Antibody variants against a lactoylglutathione lyase-like lyase

The target is a bacterial lactoylglutathione lyase-like lyase.

Target sequence: MLDHAILTVSNIEVSVAFYEAALKPLSIKFLAPYKGSDGHPDLWGFGTGKNIFFWLKHGKPHPEAIHLGFVAESNDVVDAFYKASIAAGAKENISPRARIEYYPGYYAADVFDPDGYSFEAVHKN

Starting antibody Fv, numbered sequentially along each chain: VH: EVQLVQSGAEVKKPGASVKVSCKASGYTLIDNGMHWVRQAPGQGLEWIGGILLERGSTFYRRKFQGRVTMTADTSTSTVYMELSSLRSEDTAVYYCARETDDAFWVLEYWGQGTLVTVSS VL: DVQVTQSPSSLSASVGDRVTITCRSSQSILGATAYDRLSWYLHKPGKAPQLLIYEASTRASGVPDRFSGSGSGTDFTLTISSLQPEDFATYYCQQFYLDTLTFGQGTKVEIK

A model of the two together, with the target as the first chain:
């Protein structure tokens, strides 16, 4: 299973503010910085409790290289994620809807972050 | 029970450095951040920075960047804060504090404080 | 850095009084996120600070239920429902933003 992901963003303050607002319906918060050493970069960590699984680092973004999907506990949470993301300044990609082209019961919404990364919240019925 | 015991009071001249220790008992240092907070006479609490001991990561308030160094010795469960180029306005009580187990950057356990006096 | 301002700076009260202290963040940069990362501390001269409330409304272990926290966004409140003799102290709120802890300037609660 995936332990964590690291996303390279152009502006840490902007992206921390964005993801904290956008991921709040999923109960995911900015939890802590991690000061890098020995060639390791500084990181800014998101997660639940003290479990950090989504990191931001500063650098040149590559928005075409990756798409991330976050687990949502219900269709209502997917809807709330989309609303919160748009309110935080996300660009719409795909409004909340059934994604039957993937398989029956797939319900998701996709947005673009400040650097153009696409990401989604998904509930699988 | 978590207890934090700090080194004793220090008197320093301007331009010197001071190194304050904080020894923890009742837990390992590996899982939680340790922070330093000071209070100058007549002033409020001021955060200096912290250290995450397993990886040696440090987080310094910008104002102290370049003058403060935080280190740890996991074999003795002791953290250190060294402040250099001391001035009279660095006179304060210095506290170490450990994060709670269930939230980052929430300071549950505190040392007794160490008075550092900087006088010419 | 984000500034955190407490109100009032000091107050005089009697044992048994209801006391309310407010804490306001100077920033609007995270909106809803400031709510979850606000803590309250009690500090007496010659003693170490003591955690009272974290995450805006969660009481720390061993803290009496006369202490309660509330608030959202940029405005937060600590309430002491019935002030006791041991509650005369200076109270600090504390916010965490990115890589920085910031304390409010403190509120001194004095005996009338």

Every structure and outcome here is a computer prediction, and nothing has been measured in a laboratory.

The first mutant carries light-chain F96->H, at a ring that rests against target F30, A32 and P33. Should we expect this replacement to leave binding intact, or change it?

Result: Predicted binding is left intact. Histidine only grazes target F30, L31 and P33, so a smaller, more polar ring seems tolerable here without offering an advantage. The starting design remains the template, the best design so far, on which each new mutant is built and against which it is judged.

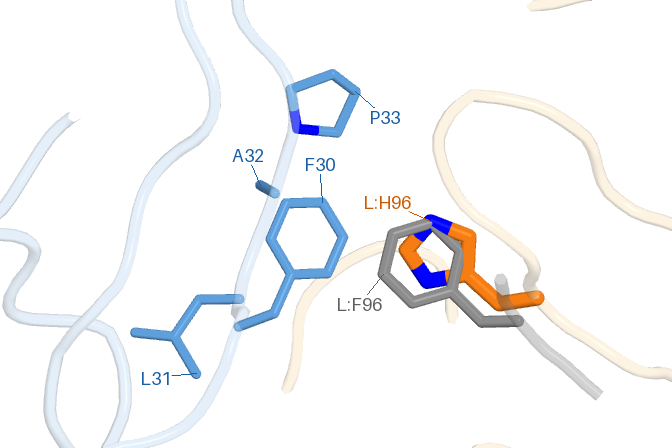
Light-chain F96->H is shown with the old side chain in gray, the new one in orange, and target F30, L31, A32 and P33 in blue. These views use one predicted model apiece and draw its polar contacts as dashes; the text goes by what most predictions agree on, which may be fewer bonds.

Light-chain Y35 has no steady contact with the target. In your opinion, does Y35->N push affinity up or down?

Result: Up, according to the prediction. Asparagine makes no steady contact either, so the contacts do not explain the gain, although an indirect effect on the first light-chain loop is possible. This mutant becomes the template.

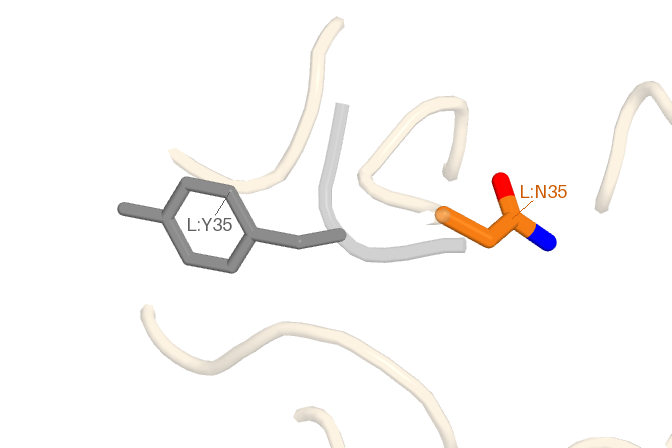
Light-chain Y35->N is shown with the old binder laid onto the new pose and no target residue close enough to draw.

Heavy-chain F104, in the third heavy-chain loop, nestles among target L31, A32, K50 and I52. Gain, loss or no change from F104->S?

Result: A large predicted loss. Serine touches target L31 and hydrogen bonds to its backbone, but the other contacts disappear and the antibody shifts on the target. A small polar side chain probably cannot stand in for a ring on this largely nonpolar patch. The template keeps F104.

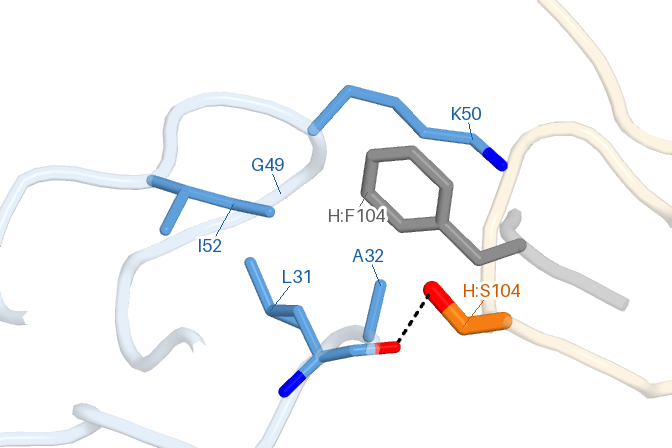
Heavy-chain F104->S is shown with target L31, A32, G49, K50 and I52.

Heavy-chain F104->L exchanges the same ring, with its contacts to target L31, A32, K50 and I52, for a branched hydrocarbon. What outcome do you predict for complex formation?

Result: Complex formation is predicted to be strongly disfavoured. The mutant cannot be placed reliably on the target, so its contacts are unknown. Hydrophobic character alone appears insufficient, which suggests that the size and flat shape of an aromatic ring matter. The template is unchanged.

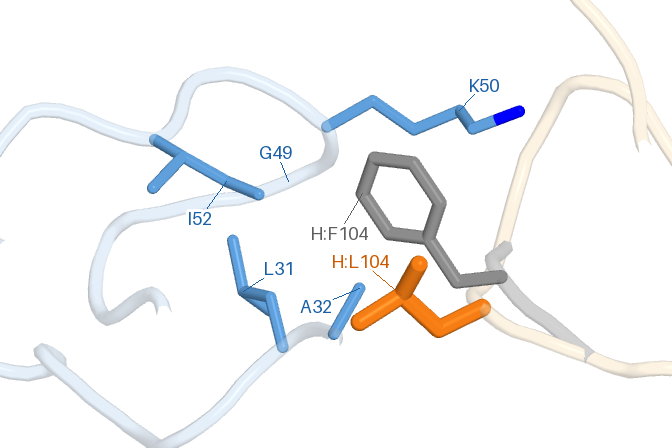
Heavy-chain F104->L is laid onto the earlier design's pose, with target L31, A32, G49, K50 and I52.

Light-chain L98, in the third light-chain loop, lies against E13 and V16 on a target helix. Would you expect L98->V to preserve binding, or change it?

Result: Change it, and much for the worse in the prediction. No dependable bound arrangement emerges. Valine is shorter than leucine and branches nearer the backbone, so it may fail to reach the helix or may distort its own loop. The template keeps L98.

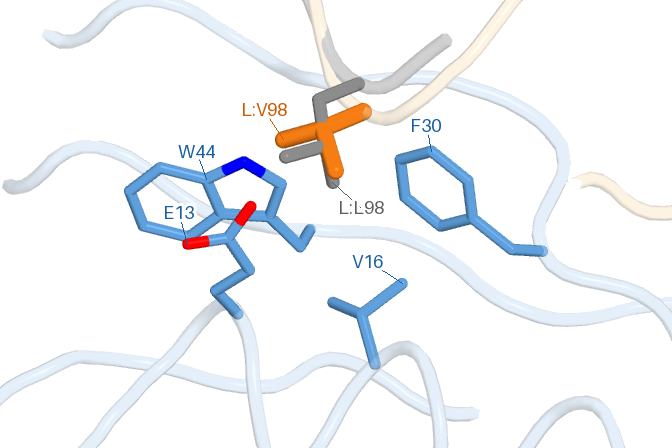
Light-chain L98->V is shown with target E13, V16, F30 and W44.

In the template, light-chain D36 makes only glancing contact with target K29. What is your view: does D36->E move affinity up or down?

Result: Predicted affinity goes sharply down, and the modelled complex is too uncertain to supply contacts. Both side chains are negative, so the extra length of glutamate is the likelier problem, perhaps through the shape of the first light-chain loop. The faint original contact does not explain so large an effect. D36 stays.

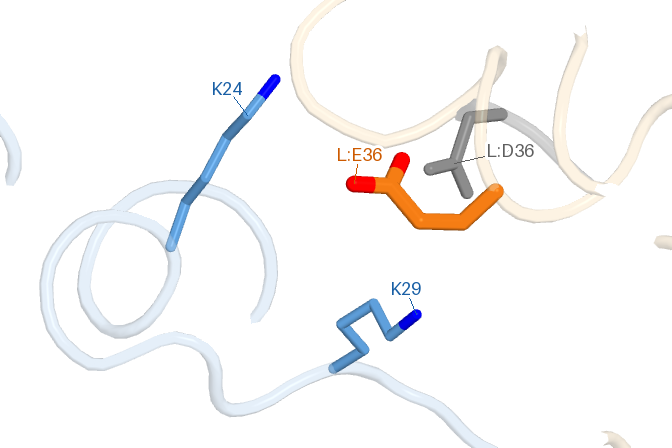
Light-chain D36->E is shown with target K24 and K29.

Heavy-chain F104->Y adds a hydroxyl to the ring that sits against target L31, A32, K50 and I52. Is that a gain, a loss or no change?

Result: A predicted gain. Tyrosine keeps all those contacts and adds a hydrogen bond to the backbone of target K50. The ring probably preserves the fit, while the added bond may help in this particular template. The replacement is carried forward alongside light-chain Y35->N.

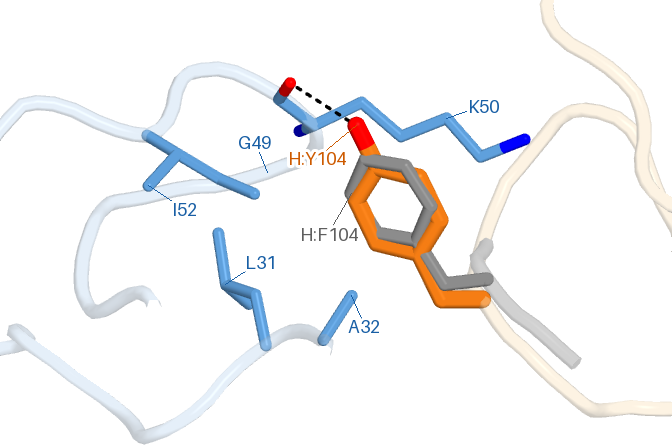
Heavy-chain F104->Y is shown with target L31, A32, G49, K50 and I52.

Heavy-chain D102, in the same loop, just brushes target K50. How do you predict D102->N will affect complex formation?

Result: It is predicted to leave complex formation essentially unaffected. The neutral asparagine has no steady target contact, which suggests that any attraction between this aspartate and the lysine contributes little. The template keeps D102.

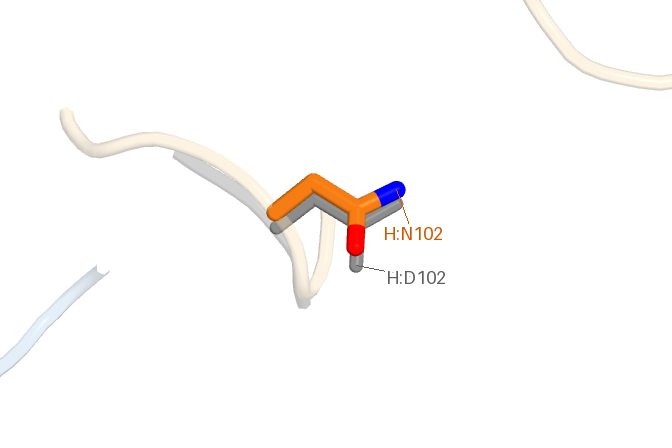
Heavy-chain D102->N is shown with no target residue near enough to draw.

The neighbouring heavy-chain D101 also touches target K50 only lightly. Should we expect D101->N to leave binding as it is, or alter it?

Result: Modelled binding stays about as it is. Asparagine keeps the same light touch on target K50 without the negative charge, so that charge seems dispensable here. The replacement is not carried forward.

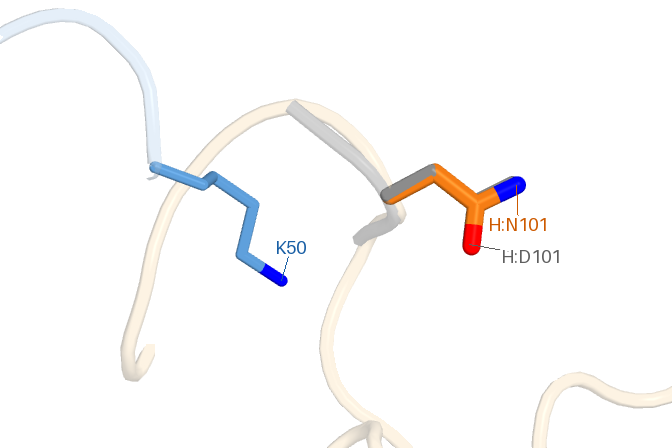
Heavy-chain D101->N is shown with target K50.

Heavy-chain R55, in the second heavy-chain loop, leans on target Y34. Would you say R55->L pushes affinity up or down?

Result: Computed affinity goes up. Leucine settles against target I52 instead, joining the patch that heavy-chain Y104 also touches. A compact hydrophobic side chain plausibly suits this surface better than a long, charged one. This mutant becomes the template, with both earlier replacements retained.

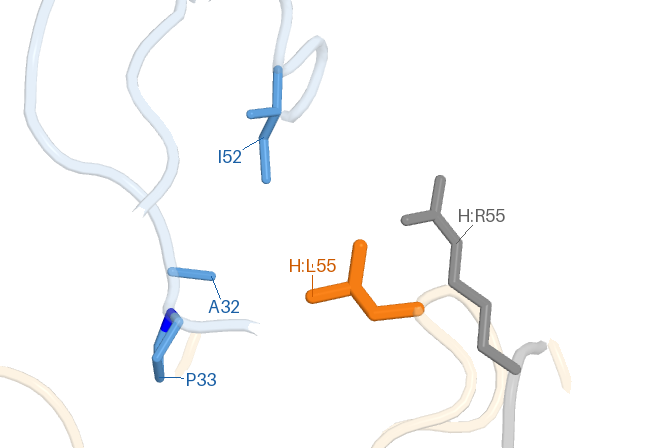
Heavy-chain R55->L is shown with the old binder laid onto the new pose, beside target A32, P33 and I52.

Light-chain R37, in the first light-chain loop, forms a salt bridge with target E20 and lies against target F30. Gain, loss or no change from R37->L?

Result: A predicted loss. Leucine cannot form the salt bridge and scarcely reaches target F30. Both the charge and the length of arginine probably count here, so the exchange that helps at heavy-chain 55 does not transfer to an arginine with an acidic partner. The template keeps R37.

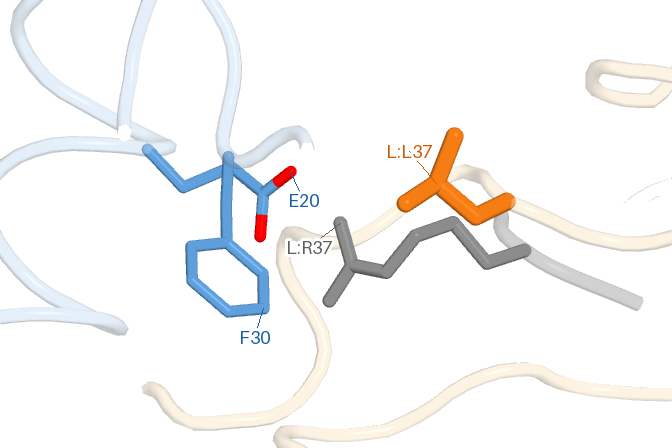
Light-chain R37->L is shown with target E20 and F30.

Heavy-chain T58, in the second heavy-chain loop, has a marginal contact with target K35. What is your prediction for complex formation after T58->I?

Result: Complex formation is predicted to be about as favourable as before. Isoleucine still only skims target K35, so its larger nonpolar surface apparently finds little to cover. The template stays as it is.

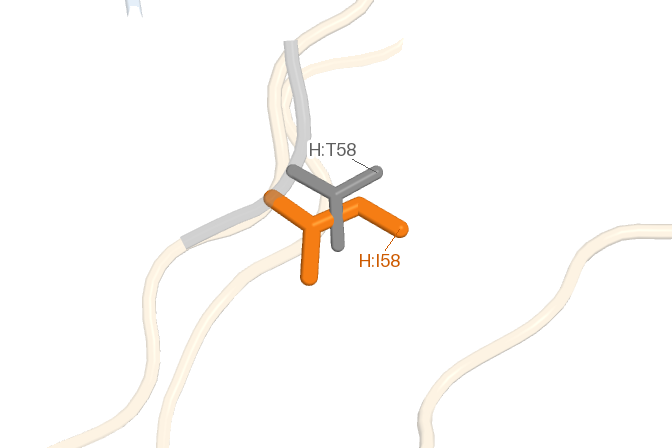
Heavy-chain T58->I is shown with no target residue within drawing distance.

Light-chain A32, in the first light-chain loop, makes no consistent contact with the target. Should A32->S leave binding intact, or change it?

Result: Leave it intact, as far as the prediction shows. Serine comes into faint contact with target A17, probably too peripheral a touch to matter. The template keeps its alanine.

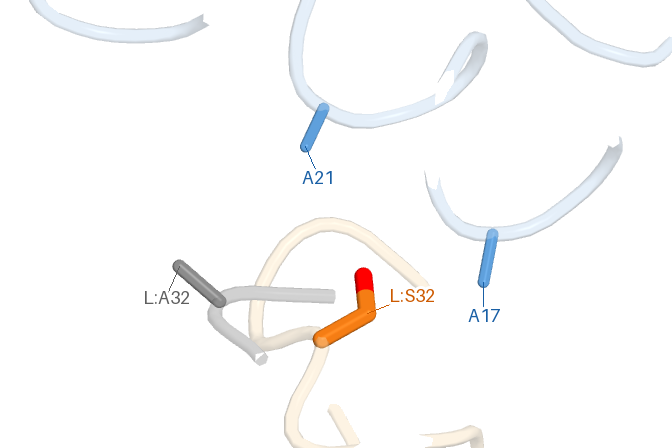
Light-chain A32->S is shown with target A17 and A21.

Heavy-chain Y104 presses against target L31, A32, K50 and I52 and hydrogen bonds to the K50 backbone. In your judgment, does the reversal Y104->F send affinity up or down?

Result: Neither direction, it seems, for predicted affinity. Phenylalanine loses the hydrogen bond but keeps the packing, which points to the ring as the essential feature. The earlier advantage of tyrosine may depend on its surroundings, since the template now has heavy-chain L55, but the contacts do not settle this. Y104 stays.

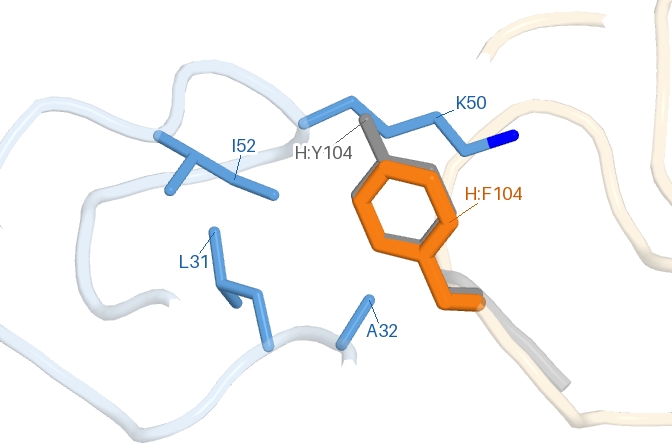
Heavy-chain Y104->F is shown with target L31, A32, K50 and I52.

Heavy-chain D101->E lengthens an acidic side chain that only just meets target K50. Does it bring a gain, a loss or no change?

Result: No appreciable change is predicted. Glutamate still makes only slight contact with target K50, and the hydrogen bond from the backbone of heavy-chain T100 to that lysine disappears at no evident cost. With asparagine also tolerated, heavy-chain 101 looks like a permissive position. The template keeps D101.

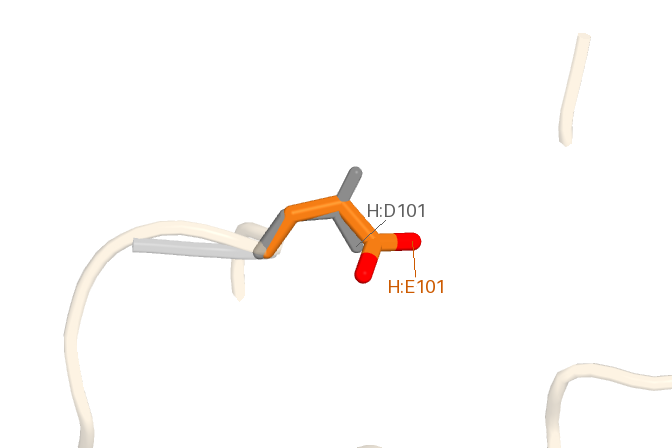
Heavy-chain D101->E is shown with no target residue close enough to draw.

The best design overall carries light-chain Y35->N and heavy-chain R55->L/F104->Y. It is predicted to bind far better than the starting design, and its interface is modelled with confidence.

Final sequence: VH: EVQLVQSGAEVKKPGASVKVSCKASGYTLIDNGMHWVRQAPGQGLEWIGGILLELGSTFYRRKFQGRVTMTADTSTSTVYMELSSLRSEDTAVYYCARETDDAYWVLEYWGQGTLVTVSS VL: DVQVTQSPSSLSASVGDRVTITCRSSQSILGATANDRLSWYLHKPGKAPQLLIYEASTRASGVPDRFSGSGSGTDFTLTISSLQPEDFATYYCQQFYLDTLTFGQGTKVEIK

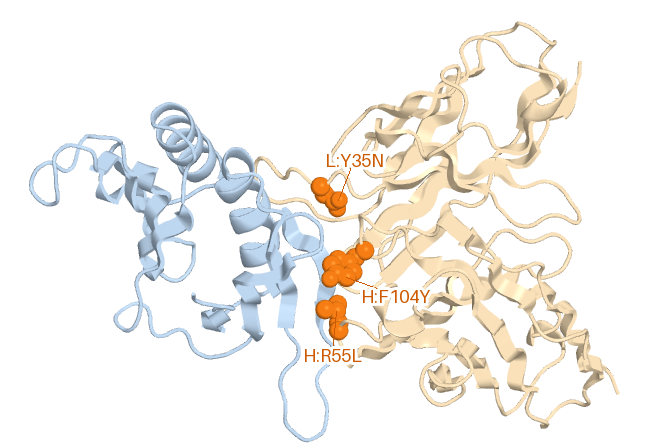
The whole final complex is shown with the target in pale blue, the antibody in pale orange, and the side chains that differ from the start as orange spheres.

Against this target, the predictions favour hydrophobic cover for the strand surface around target L31, A32 and I52. Heavy-chain 104 needs an aromatic ring, with tyrosine at least as good as phenylalanine, and heavy-chain 55 does better with leucine than with arginine. Nearby, heavy-chain F59 and W105 and light-chain F96 and D99 gather around target P33, while heavy-chain S57 hydrogen bonds to the backbone of target K35. Of these, only light-chain F96 is varied, and it tolerates histidine.

Along the target helix, the predictions favour leucine at light-chain 98, against target V16, and arginine at light-chain 37, paired with target E20. The modelled complex also has a hydrogen bond from light-chain Y97 to target E13 and a salt bridge from light-chain E55 to K29 on a target strand, both untested. In the first light-chain loop, asparagine is preferred over tyrosine at 35 and aspartate over glutamate at 36, for reasons the contacts do not reveal.

The predictions argue against removing the ring at heavy-chain 104, giving up the salt bridge at light-chain 37, or assuming that a conservative replacement is safe, as light-chain L98->V and D36->E illustrate. The replacements tried at the fringe, at heavy-chain 58, 101 and 102 and light-chain 32, are expected to make little difference.